# Mutating a minibinder against a Streptomyces DUF664 protein

The target is a DUF664 domain-containing protein from Streptomyces.

Target sequence: MLEAWLDFHRATLALKCSGLNDDQLRLAAASPSSMTLLGLVQHLTEVERNWFQRVFAGQDVPPVFGENNIDGYVLRPDRGLDEALAVWQAEVARGRELIADASLEYARHNGHADLIREQIDGVTGA

Starting binder: MSPEERERLRRFRLSIAEDLIPLSEALKALARGIPDPEERRAEIAIRDEAIRAHEEEAERIKRAS

Here is the predicted structure of the unmutated complex.
Amino acid sequence: MLEAWLDFHRATLALKCSGLNDDQLRLAAASPSSMTLLGLVQHLTEVERNWFQRVFAGQDVPPVFGENNIDGYVLRPDRGLDEALAVWQAEVARGRELIADASLEYARHNGHADLIREQIDGVTGA
Amino acid sequence: MSPEERERLRRFRLSIAEDLIPLSEALKALARGIPDPEERRAEIAIRDEAIRAHEEEAERIKRAS
Repeated sequence: MLEAWLDFHRATLALKCSGLNDDQLRLAAASPSSMTLLGLVQHLTEVERNWFQRVFAGQDVPPVFGENNIDGYVLRPDRGLDEALAVWQAEVARGRELIADASLEYARHNGHADLIREQIDGVTGA
Repeated sequence: MSPEERERLRRFRLSIAEDLIPLSEALKALARGIPDPEERRAEIAIRDEAIRAHEEEAERIKRAS
């Protein structure tokens, strides 16, 4: 359930950015919103870091895009989609590594490889 | 799994469900700019369904303490 929703939103955002140029990615949503697609990629990057590194793994890590851009919405003229996607994919990959490492460690000590994934997906044996 | 690990995973799942609500709202806001009215309505409906699903999941997690 949860993993499917994460993949759905990740894929949706990547698809919406596909084939757009820098000006289009910086075009704000209809008023009164200042939301842009590029800003949303940066925001999701920060959200990914928070989900996996801070909440799941308990690590005290800084924001990806700086202490003055905690939510990731502030754009820079010199930071475009290619950089934002690369950083975003790195955070997604890091989160997957953290989940995989936790599952392996749990299985090695308890003999149940899938229990961590079941707790994340909301399926319980309770 | 220890009570501490279970609570940490519960908070992790809750944080995701709660963060997906504003993400879905942002995607809905962007969808309002879609020129084709049929495509626009379909996209907004998808975002509304996602918002309802995420709100329900967050409430379910809160109740299952």

All structures and outcomes here are computed rather than measured, and real binding may differ.

## L9R/R47L

Problem. Binder Leu9, in helix 1, lies against target Phe56 and Gln119, and Arg47, in helix 2, against target Phe8. What does L9R/R47L do?

Solution. Predicted affinity is about unchanged, so the parent sequence stays. Arg9 retains Phe56 but loses Gln119, while Leu47 only grazes target Phe8 and His9. The lost packing may matter little.

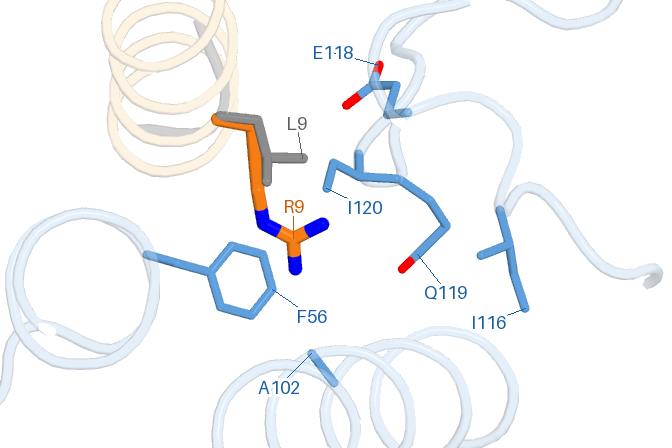
L9R near target Phe56 and Gln119, with the old side chain gray, the new one orange and target residues blue. The close-ups each come from a single predicted structure, whose polar contacts are dashed; the discussion ignores those that don't recur across predictions.

## E55Q

Problem. Binder Glu55, in helix 2, has no lasting target contact. Does E55Q matter?

Solution. Predicted affinity increases, and E55Q is carried forward. Gln55 makes no lasting contact either, so contacts do not explain the gain; removing a negative charge may help.

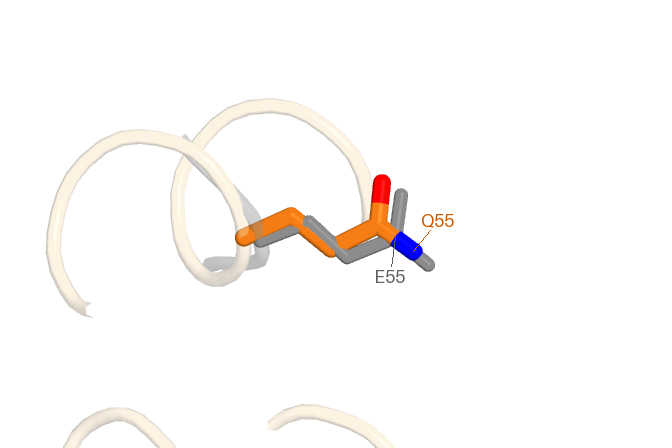
E55Q, with no target residue close enough to draw.

## A29I

Problem. Binder Ala29, in helix 1, brushes the target's loop residues Ala29 and Ala30. How does A29I fare?

Solution. It is predicted to bind worse and is dropped. Ile29 only skims target Ala30, and binder Ser24 loses its hydrogen bond to target His9. The extra bulk apparently adds no useful packing at the loop.

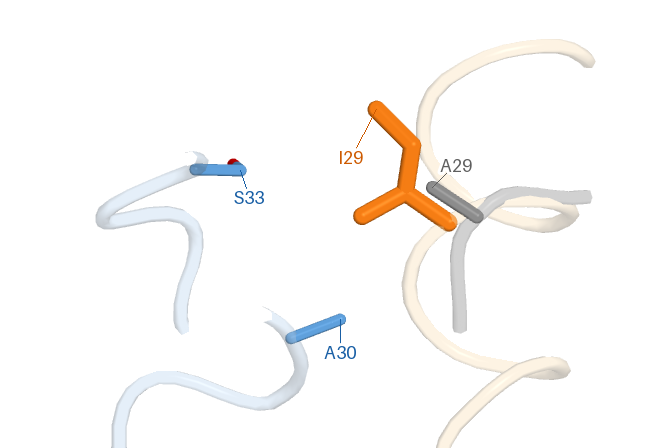
A29I near target Ala30 and Ser33.

## S15Q/I34T

Problem. Binder Ser15, in helix 1, grazes target Trp51 and Val55, while Ile34, in the binder's loop, has no steady partner. What follows from S15Q/I34T?

Solution. This design outperforms in silico and becomes the parent sequence. Gln15 adds a faint contact with target Asn50, and Thr34 with target Lys16. Polar groups may suit these neighbors, but neither mutation can be credited alone.

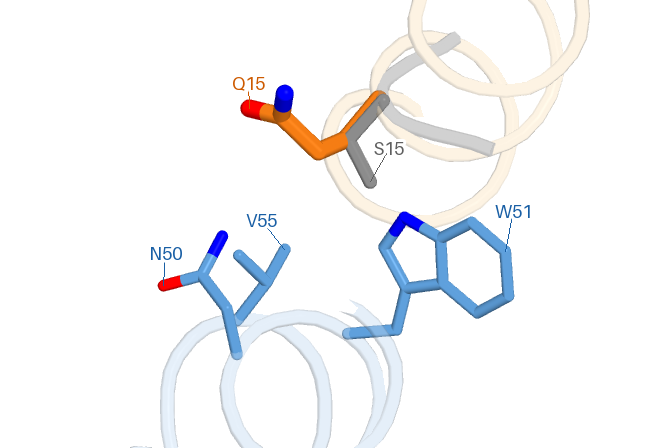
S15Q near target Asn50, Trp51 and Val55.

## D19W/T34Q

Problem. Binder Asp19, in helix 1, rests on target Val47 and Trp51 and hydrogen-bonds to the latter; Thr34 brushes target Lys16. What does D19W/T34Q do?

Solution. Predicted affinity is far lower. Trp19 reaches target His43 and Leu44, trading the Trp51 hydrogen bond for one to His43, and Gln34 loses Lys16. Binder Leu20 also leaves Trp51, suggesting that the large ring disturbs nearby packing.

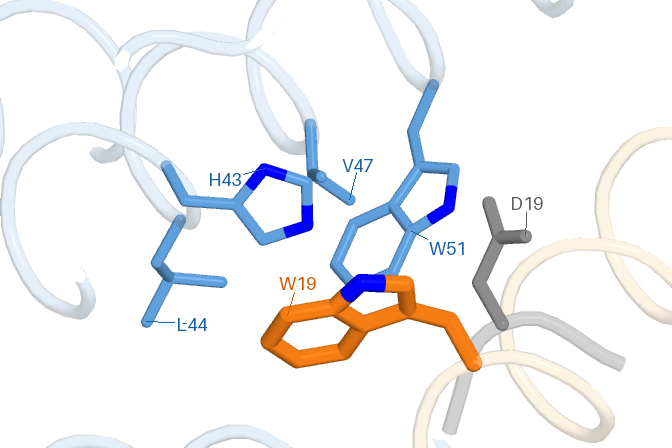
D19W among target His43, Leu44, Val47 and Trp51.

## Q15S/L27F

Problem. In helix 1, binder Gln15 skims target Asn50, Trp51 and Val55, and Leu27 meets target His9. How does Q15S/L27F compare?

Solution. It is expected to be a weaker binder. Phe27 adds target Thr12, Leu13 and Leu40, but binder Ala26 loses Leu40, and Ser15 no longer reaches Asn50. Crowding by the ring or the return to serine could be responsible.

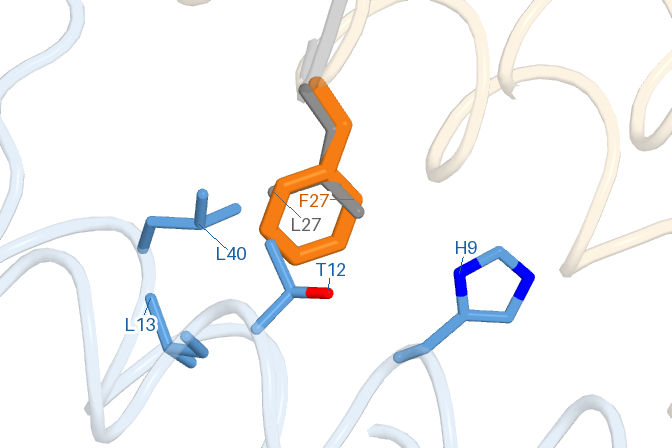
L27F among target His9, Thr12, Leu13 and Leu40.

## E39R/R47H

Problem. In helix 2, binder Glu39 has no steady target partner, while Arg47 lies on target Phe8 and hydrogen-bonds to His9 and Thr12. What comes of E39R/R47H?

Solution. Predicted affinity is higher, and both mutations join the parent sequence. His47 keeps Phe8 without the hydrogen bonds, Arg39 stays unengaged, and binder Phe12 gains target Ile120. Ring packing or altered charge might help; their contributions cannot be separated.

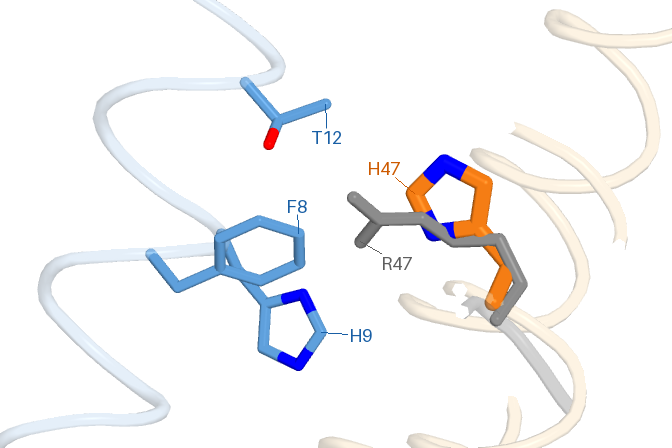
R47H near target Phe8, His9 and Thr12.

## S24Q/T34Q

Problem. Binder Ser24, in helix 1, hydrogen-bonds to target His9, and Thr34 now does so to target Lys16. What does S24Q/T34Q change?

Solution. Predicted affinity decreases. Gln24 still bonds to His9, but binder His54 stops doing so, and Gln34 loses Lys16. The longer side chains may fit these polar sites poorly.

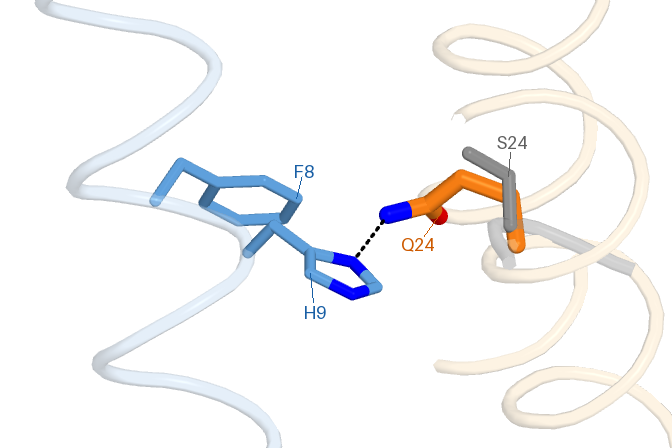
S24Q near target Phe8 and His9.

## M1L/L23I

Problem. The binder's terminal Met1 contacts target Tyr106, Leu115 and Ile116, with a backbone hydrogen bond to Tyr106. Leu23, in helix 1, meets target His9 and Leu40. How does M1L/L23I fare?

Solution. It underperforms in silico. Leu1 keeps only the Tyr106 packing, and Ile23 shifts to target His43. Both remain hydrophobic, so shape probably matters.

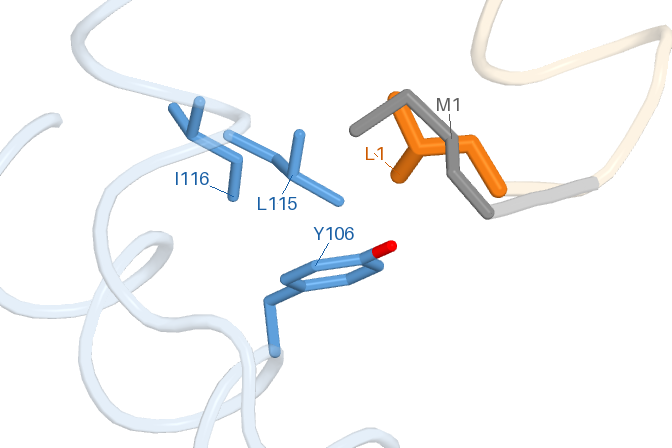
M1L near target Tyr106, Leu115 and Ile116.

## A26Y/A29V

Problem. Late in helix 1, binder Ala26 sits against target Met35 and Leu40, and binder Ala29 against target Ala30. What does A26Y/A29V do?

Solution. Predicted affinity holds about level, and the parent sequence stays. Tyr26 and Val29 keep the same partners, while binder Leu27 and Leu30 lose some packing. The added bulk seems tolerated but unproductive.

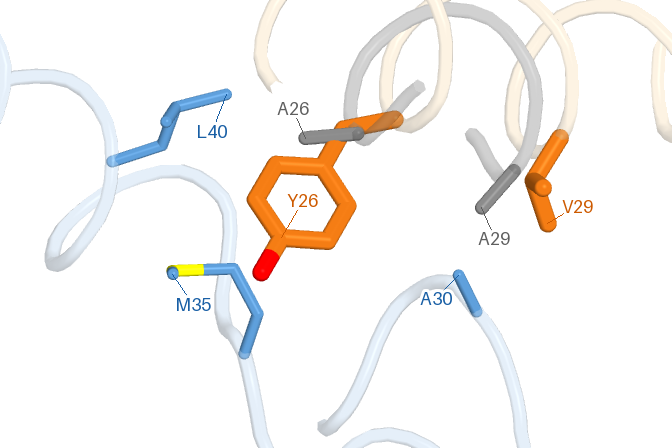
A26Y/A29V near target Ala30, Met35 and Leu40.

## R8S/L30V

Problem. Toward opposite ends of helix 1, binder Arg8 hydrogen-bonds to the backbone of target Phe56, and Leu30 nestles among target Ala29, Ala30, Met35 and Leu37. What follows from R8S/L30V?

Solution. The design is predicted to bind far worse, in a different pose. Ser8 bonds to target Trp51, and Val30 meets target Gln24. Shortening either side chain may remove an anchor for the helix.

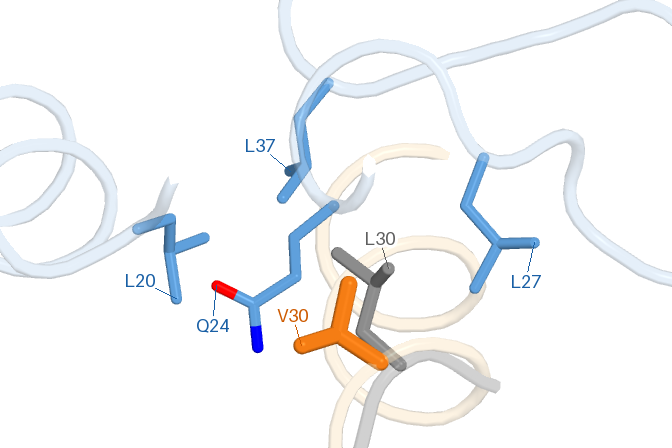
L30V near target Gln24, Leu27 and Leu37, with the old binder laid onto the new pose.

## S24A

Problem. Binder Ser24 hydrogen-bonds to target His9. What happens when S24A removes its hydroxyl?

Solution. Predicted affinity hardly moves, and the parent sequence is retained. Ala24 only brushes His9, so the bond seems dispensable, although new packing between binder Glu49 and target Trp5 may compensate.

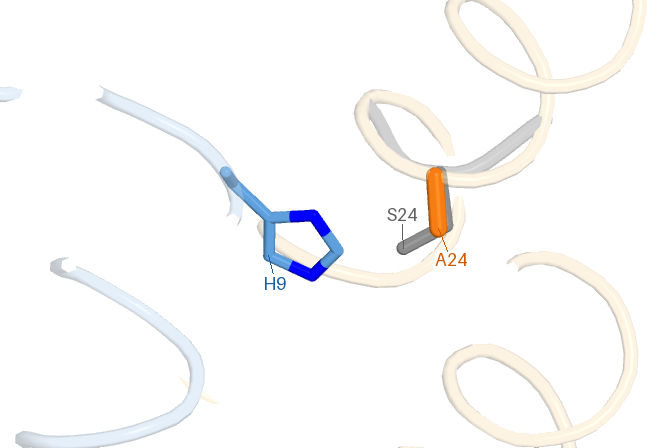
S24A beside target His9.

## R8W/R13L

Problem. In helix 1, binder Arg8 and Arg13 hydrogen-bond to the target backbone at Phe56 and Gln119, respectively; Arg13 also touches target Ile120. How does R8W/R13L compare?

Solution. It is expected to be a far weaker binder. No reliable pose emerges, so its contacts are unknown. Losing arginine's long reach to backbone carbonyls is a plausible cause.

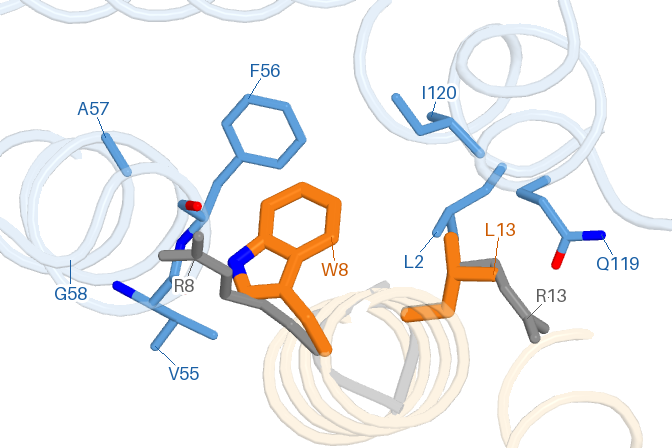
R8W/R13L laid onto the earlier design's pose, near target Phe56, Gln119 and Ile120.

## I16F/L20Y

Problem. Midway along helix 1, binder Ile16 contacts target Leu2 and Trp51, and Leu20 contacts target Leu6, His9 and Trp51. What does I16F/L20Y do?

Solution. Predicted affinity decreases sharply. Phe16 adds Leu6, while Tyr20 hydrogen-bonds to His9 and the backbone of target Trp5 but leaves Trp51. Binder Phe12, Asp19 and Leu23 each lose some packing, suggesting that the rings crowd a close-fitting core.

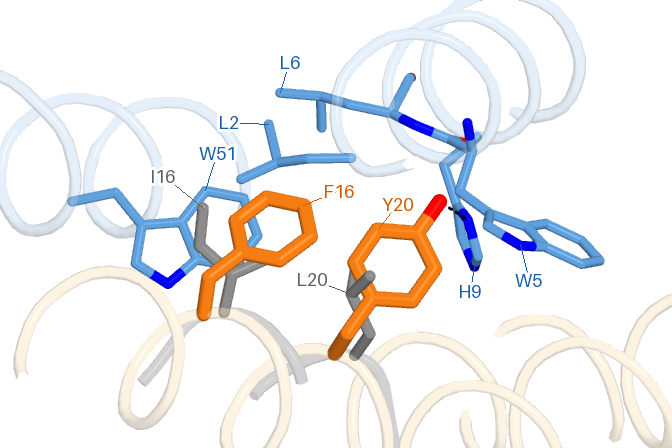
I16F/L20Y among target Leu2, Trp5, Leu6, His9 and Trp51.

## Q15Y

Problem. Binder Gln15 lightly touches target Asn50, Trp51 and Val55. How does Q15Y fare?

Solution. Predicted affinity is lower. Tyr15 hydrogen-bonds to Asn50 and presses on Trp51 and Val55, but binder Phe12, Asp19 and Leu20 lose target Ile99, Val47 and His9, respectively. The local gain may come at the core's expense.

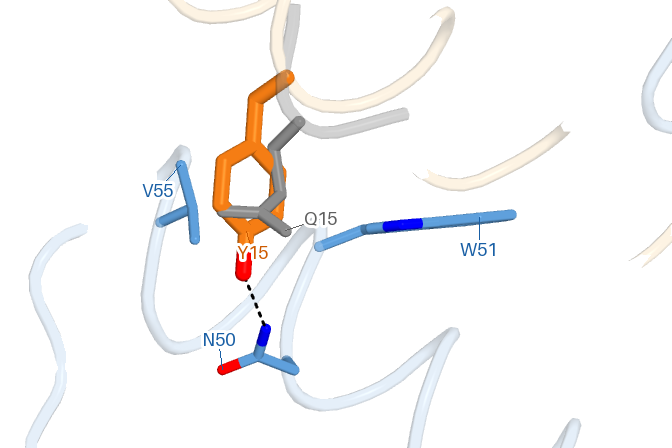
Q15Y near target Asn50, Trp51 and Val55.

## D19Y/A29L

Problem. Binder Asp19 touches target Val47 and hydrogen-bonds to Trp51, while binder Ala29 meets target Ala30. What comes of D19Y/A29L?

Solution. The design greatly underperforms in silico. Leu29 keeps Ala30. Like tryptophan earlier, Tyr19 bonds to target His43 instead of Trp51, and binder Leu20 loses Trp51. The repetition implicates bulk at position 19, though neither design isolates it.

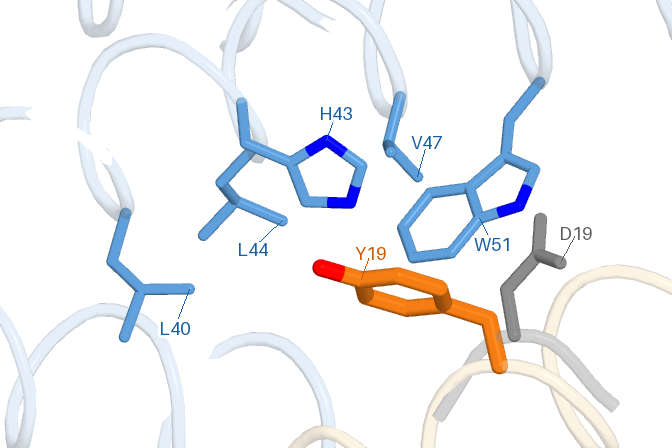
D19Y among target His43, Leu44, Val47 and Trp51.

## H54I

Problem. Binder His54, in helix 2, lies against target Trp5 and hydrogen-bonds to His9. What does H54I change?

Solution. It is predicted to bind about as well as the parent sequence, which stays. Ile54 keeps Trp5 and adds target Leu2, so hydrophobic packing may offset the lost hydrogen bond.

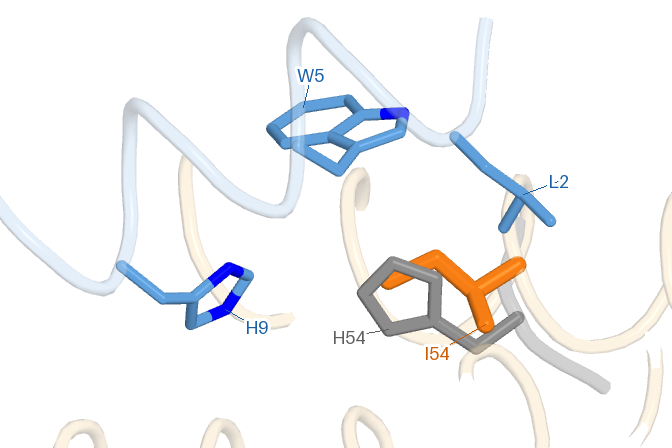
H54I near target Leu2, Trp5 and His9.

## S15Q/I34T/E39R/R47H/E55Q

The best design overall carries these mutations and is predicted to bind far better than the start, with a confidently modelled interface.

Final binder: MSPEERERLRRFRLQIAEDLIPLSEALKALARGTPDPERRRAEIAIHDEAIRAHQEEAERIKRAS

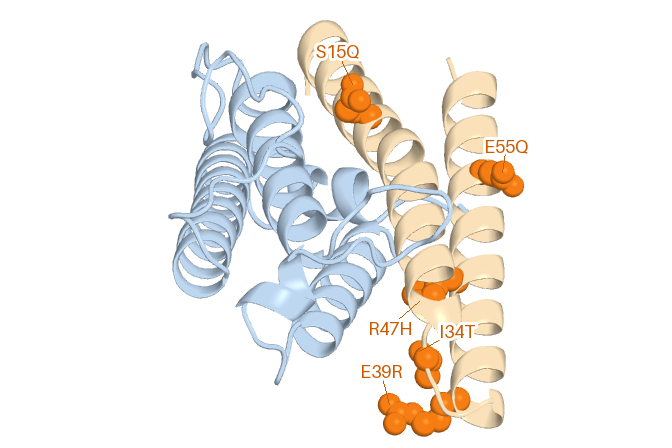
The final complex, with the target pale blue, the binder pale orange and side chains that differ from the start as orange spheres.

The predictions favor a closely fitted hydrophobic face on helix 1. Binder Phe12, Ile16 and Leu20 gather around target Trp51, with the small, polar Asp19 hydrogen-bonding to it. Binder Leu23 and Leu27 continue past target His9, and Leu30 fits against the target loop around Met35. At the other end, the models favor binder Met1 against target Tyr106, and arginines at 8 and 13 reaching the target backbone.

Helix 2 covers target Phe8 with Ile46 and His47, and target Trp5 with Ala50, Ala53 and His54, while binder Thr34 and Glu43 offer target Lys16 a hydrogen bond and a salt bridge. Glutamine is favored over tyrosine at binder position 15 and over glutamate at 55; positions 24 and 54 tolerate nonpolar replacements.

The predictions argue against aromatic residues at binder positions 15, 16, 19, 20 and 27, and against shortening 8, 13 or 30, although most of that evidence comes from paired mutations. New contacts tend not to raise predicted affinity when they cost the surrounding packing.